# Designing a minibinder for shikimate kinase

The target is shikimate kinase from a Cyclobacteriaceae bacterium, an enzyme of the pathway that leads to aromatic amino acids. The site is a mostly helical surface bordered by strands and loops.

Target sequence: MKIFLVGLPGSGKTTLGKQLAQRLNVSFIDLDEAIEEISGKNVKEIFSTEGETSFREKESSILHQLIQQENDFVMATGGGAPCFHNGIGVMNNAGVTVFLDVSVTAIEQHMQEEEKLNRPLLATGKSLTETLYDLRTARLTHYQQAKLLVQGDQLTVDDIMKKLSV

Starting binder: QPLSSYRIRSRRALRRFAERFLEVLGEEVAASGDPRAARFFAAFSRSLRRYLRRPDVTAAIALKVFDYGLWDLRSSEEAAERLRAVLRRM

A model of the two together, with the target as the first chain:
């Protein structure tokens, strides 16, 4: 059983992913953390020193590696992982993809309480709100290919469990 | 009503529909007097216009993204009723 959580930054992939893995008694994997551990650099460093193309190649390579080497898991994927190198297709072939469709309004609200210091979102000079809308419009066609859709502003593990039990 | 019922068949027609939609929605947001709604409307409008101008986006894809991009407007019953009121004015 391999479950992949996809969605925008701030949609709760890591928090809900950990809770879901605990509920299902399986391992939890954070794809960005796995990339950082294997690369020896954090995501910000990889982008700044090697660029986005290199990061997306590492992301795809490590995603394939984890799928082959690990048994059962819940994976929190980076917001871009479904969108490059047929990431959503790779995940769909390996297991169950779940799109956590949280409104931009709710994401912004949640982010107000926690600054995301290691994210490059604000380097563009755009507001957080406009950046989130831009990401949503650019990525939606990939996220919509997920096997399961879970919509809401305050998602819980039970919301995901309901979709899985079908 | 689904956006397909508005006979949107080209990028040019989609852009005209989107501009009319943003005009009407902007009037409703302004009438509400809600500064949070105005902030989100401004951000949404700029993002949507930028997206619809991209040369690599087909009308079919853009229609889906535009319709799905209305999610925030449907996140509460009050917001959903406001969206329905806007669409009736179209």

All structures and effects on binding come from a prediction model, so they are plausible guesses and not measurements.

Each round mutates the current lead, the best design so far. The binder has 90 residues, so every residue numbered higher belongs to the target, and all others named here are the binder's.

## The contact face of helices 2 and 3

Round 1. Binder R46 forms a salt bridge with target E130, while W71 rests against S103, Q151 and G152. What do R46H and W71T do?

Result: Predicted binding is greatly reduced, and no reliable pose emerges. Losing a charge pair, a broad aromatic surface or both may be responsible.

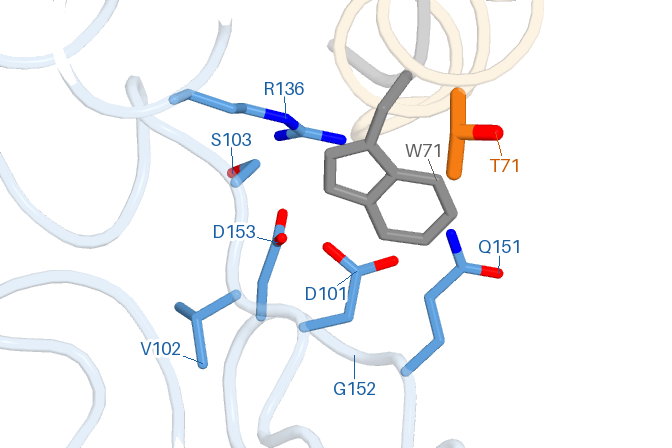
W71T near S103, Q151 and G152, with the old side chain gray, the new one orange and target residues blue. These views use one predicted model apiece and draw its polar contacts as dashes; the text follows the consensus of the predictions, so the two can differ.

Round 2. Y51 lies against target T137, and the loop residue R54 grazes A138. How do Y51T and R54Y fare?

Result: The pair is predicted to destabilize the complex severely. Threonine may be too short to cover T137 as the ring does.

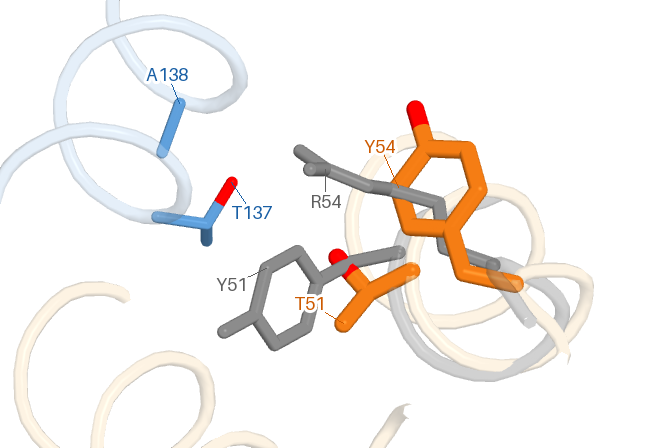
Y51T and R54Y, overlaid on the earlier pose beside T137 and A138.

Round 3. F44 touches target Y133, while D72 hydrogen-bonds to that tyrosine and to the backbone of V104 and T105. What follows from F44Y and D72A?

Result: Predicted binding falls sharply. Alanine cannot make aspartate's side-chain hydrogen bonds, and the added hydroxyl at 44 may also fit poorly.

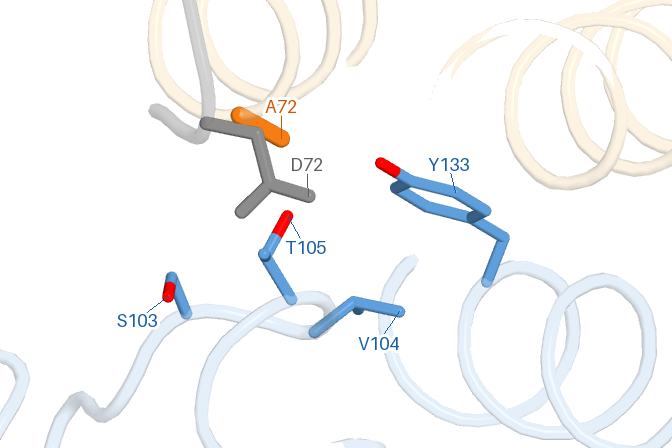
D72A, overlaid on the earlier pose beside V104, T105 and Y133.

Round 4. R50 pairs with target E130 and D134 but sits near the like-charged K126, and Y51 covers T137. What about R50N and Y51V?

Result: Predicted binding is much reduced. Any relief from repulsion seems outweighed by giving up the salt bridges and the ring.

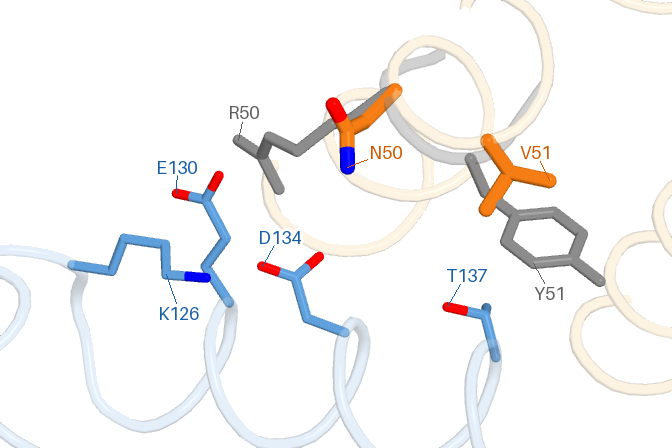
R50N and Y51V, overlaid on the earlier pose near K126, E130, D134 and T137.

Round 5. F44 and S47 both meet target Y133, and the serine also hydrogen-bonds to D134. What is the effect of F44V with S47H?

Result: Strong destabilization is predicted. Valine may leave a gap beside Y133, or histidine may crowd a space that suits serine.

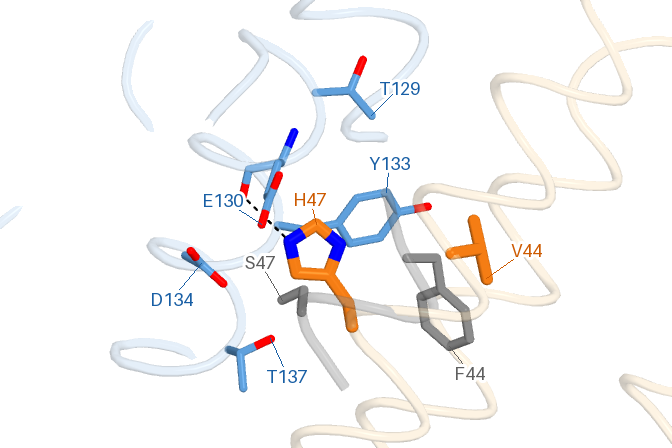
F44V and S47H beside Y133, D134 and T137.

## The flanks of the site

Round 6. F40 sits against target T105, E108 and T129, whereas K64 has no lasting contact. What happens with F40H and K64H?

Result: Predicted binding is improved, and this variant replaces the starting design as the current lead. H40 nestles among V104, T105, T129 and Y133 and hydrogen-bonds to E108 and Y133. H64 forms a hydrogen bond with Q144, and S47 gains one with T137. Histidine probably suits these partly polar surroundings because its ring both packs and hydrogen-bonds, though neither mutation is tested alone.

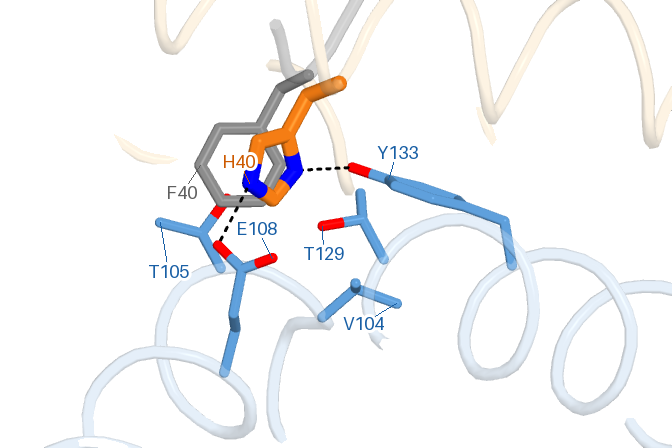
F40H among V104, T105, E108, T129 and Y133.

Round 7. R36 and R39 both form salt bridges with target E108. R36 also contacts T105 and Q109, and R39 hydrogen-bonds to T129. In this lead, W71 and E78 have no steady target partner. What comes of R36Q, R39K, W71R and E78A?

Result: The set is predicted to stabilize the complex and is carried forward. R71 forms a salt bridge with D101 and leans on Q151, despite the positive R136 nearby. K39 keeps the bridge to E108, Q36 only brushes that residue, and A78 stays out of contact. The new charge pair is a plausible source of the gain, but the mutations cannot be separated.

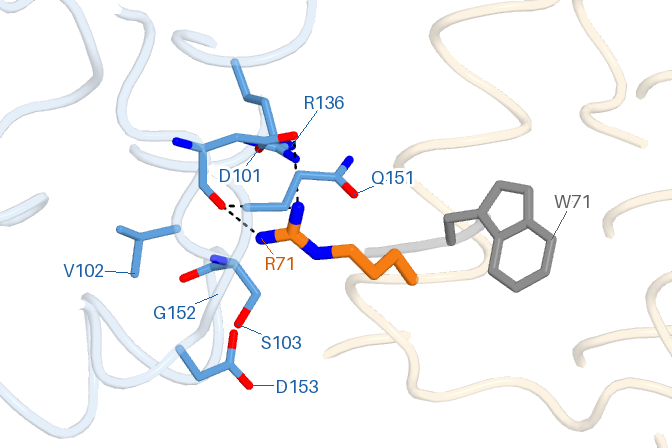
W71R near D101, R136, Q151 and D153.

## Around target Y133, R136 and T137

Round 8. V65 touches target T137, and G69 makes no persistent contact. How does the complex respond to V65L and G69L?

Result: Predicted binding drops steeply, leaving no dependable pose. A leucine where glycine had no side chain may crowd its neighbors, although the contacts do not establish this.

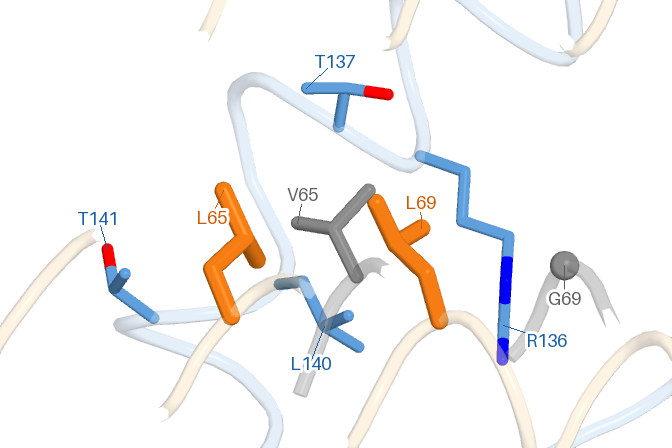
V65L and G69L near R136, T137, L140 and T141.

Round 9. K39 pairs with target E108, while D72 pairs with R136 and lies against S103 and Y133. What do K39R and D72E change?

Result: Both charges are preserved, yet predicted binding is greatly reduced. Earlier leads carry R39, so suspicion falls on E72, whose extra length may misplace the carboxylate.

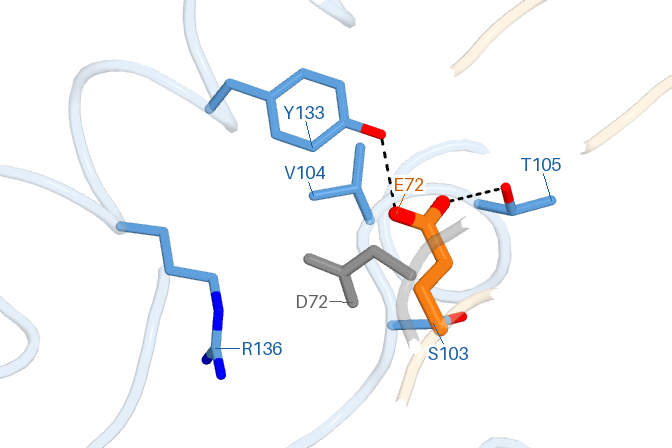
D72E beside S103, V104, T105, Y133 and R136.

Round 10. K39 bridges to target E108, and R50 to E130 and D134. A43 fits against T129, E130 and Y133, and Y51 against T137 and A138. Where do K39W, A43G, R50Y and Y51R take the design?

Result: They are predicted to destabilize the complex heavily. Lost salt bridges, lost packing and a helix loosened by glycine could all contribute.

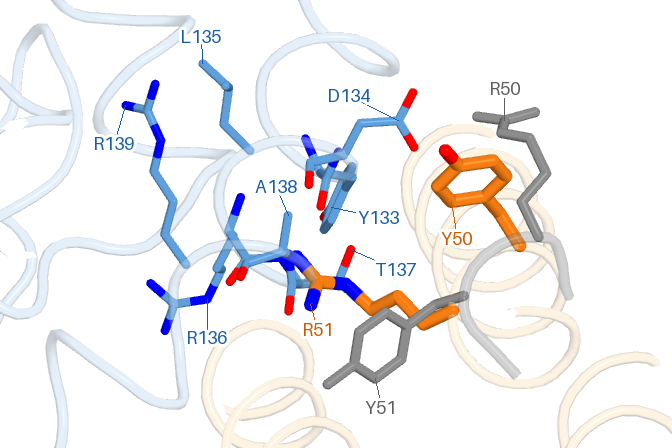
R50Y and Y51R, overlaid on the earlier pose near D134, T137 and A138.

Round 11. Y51 and V65 both touch target T137. What if they are changed by Y51T and V65F?

Result: Predicted binding is far weaker. Every variant that replaces Y51 fares badly, suggesting that its ring matters, but each carries other mutations. Here phenylalanine may also be too bulky.

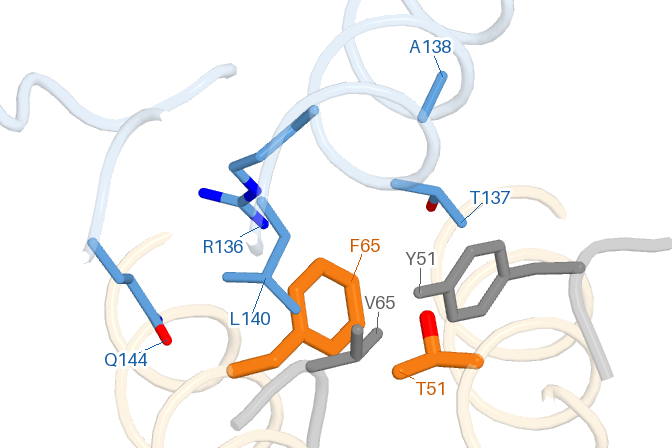
Y51T and V65F around T137, A138 and L140.

Round 12. S47 hydrogen-bonds to target D134, T137 and the backbone of Y133. Y68 hydrogen-bonds to D101 and lies along R136 and L140. How do S47L and Y68M compare?

Result: A large loss of binding is predicted. L47 still touches Y133 and D134, and M68 touches R136, but the hydrogen bonds at both positions vanish. So do the salt bridges from R50 to E130 and from D72 to R136. Nonpolar contact alone apparently cannot replace this polar network.

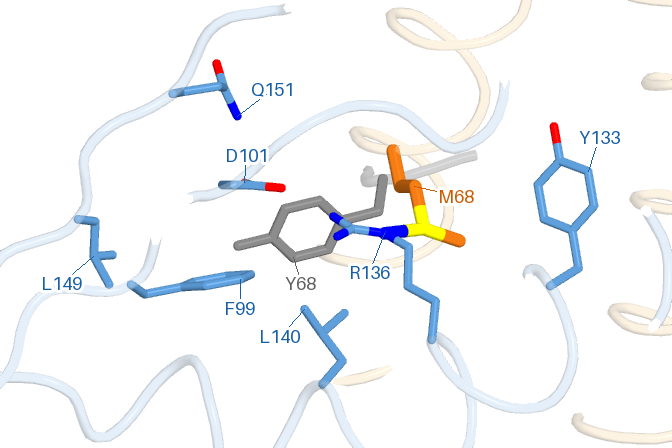
Y68M near D101, R136 and L140.

Round 13. F44 rests on target Y133, and the loop residue R74 pairs with D153. What is the outcome of F44E and R74E?

Result: The complex is predicted to be much less stable. E44 probably buries a charge where a ring used to pack, while E74 may repel D153.

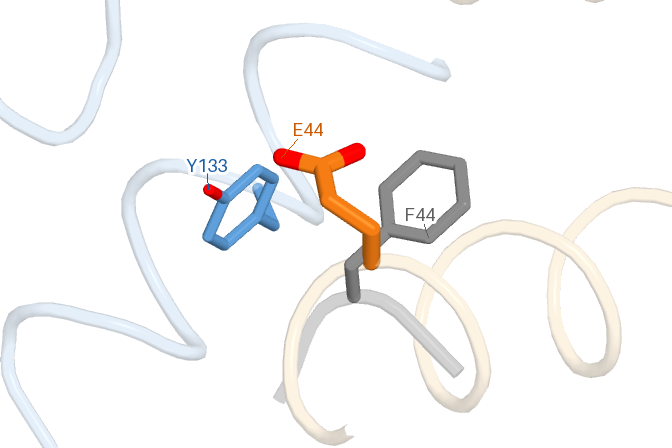
F44E, overlaid on the earlier pose beside Y133.

## Helix 3 and the early part of helix 2

Round 14. Q36 skims target E108, and V65 contacts T137. What do Q36R and V65L bring?

Result: Predicted binding is greatly improved, making this the current lead. The restored R36 lies against Q109, and L65 reaches L140 as well as T137. R71 no longer sits close to the like-charged R136, while D72 loses its packing on R136 but keeps the salt bridge.

Leucine plausibly fills a hydrophobic space that valine cannot reach, though R36 may share the credit. V65L also appears in round 8, which points to G69L as the likelier problem there.

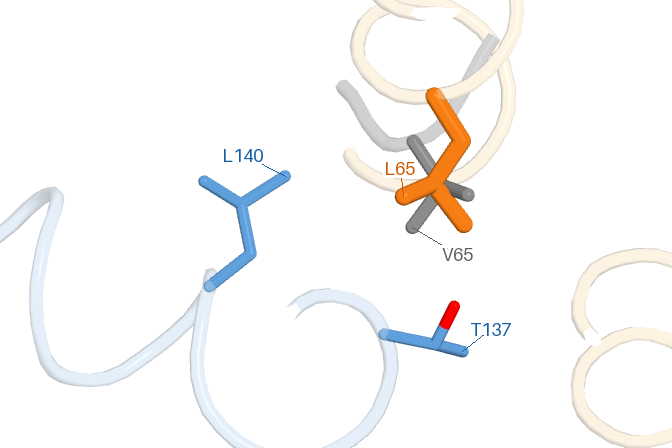
V65L beside T137 and L140.

Round 15. A43 touches target T129, E130 and Y133, and L65 touches T137 and L140. R71 pairs with D101 and D153, and D72 with R136. What happens with A43G, L65A, R71G and D72G?

Result: Predicted binding is sharply reduced, and the lead stands. Trimming these side chains likely removes both packing and charge pairs, and the glycines may weaken the helices.

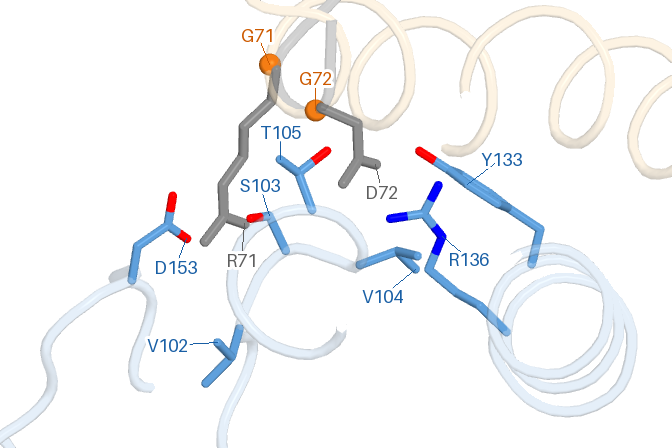
R71G and D72G, overlaid on the earlier pose near S103, Y133, R136 and D153.

## The whole interface

The best design comes from round 14, with predicted binding far better than at the start. It carries R39K, F40H, K64H, V65L, W71R and E78A.

Final binder: QPLSSYRIRSRRALRRFAERFLEVLGEEVAASGDPRAAKHFAAFSRSLRRYLRRPDVTAAIALHLFDYGLRDLRSSEAAAERLRAVLRRM

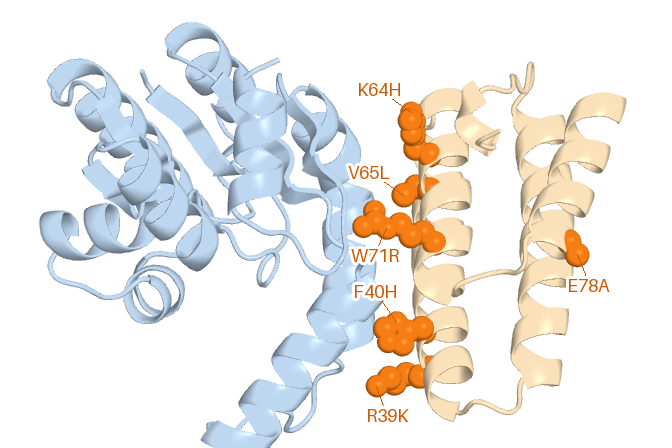
The final complex, with the target pale blue, the binder pale orange and side chains that differ from the start as orange spheres.

What does this target want from a binder? On helix 2, the predictions favor a close fit around target Y133: a hydrogen-bonding ring at 40, alanine at 43, a nonpolar ring at 44 and a small hydroxyl-bearing residue at 47. Arginines at 46 and 50 complement E130 and D134, and tyrosine at 51 covers T137.

On helix 3, they favor histidine at 64 for Q144, leucine at 65 for T137 and L140, and tyrosine at 68 for D101. Arginine at 71 meets D101 and D153, while a short acidic side chain at 72 engages R136 and the backbone of V104.

Because the mutations come in groups, lessons about single positions remain inferences. With that caution, the predictions argue against removing charge pairs, swapping hydrogen-bonding side chains for nonpolar ones, placing a charge at 44, adding bulk at 47 or 69, lengthening the acid at 72, and cutting contact residues back to glycine.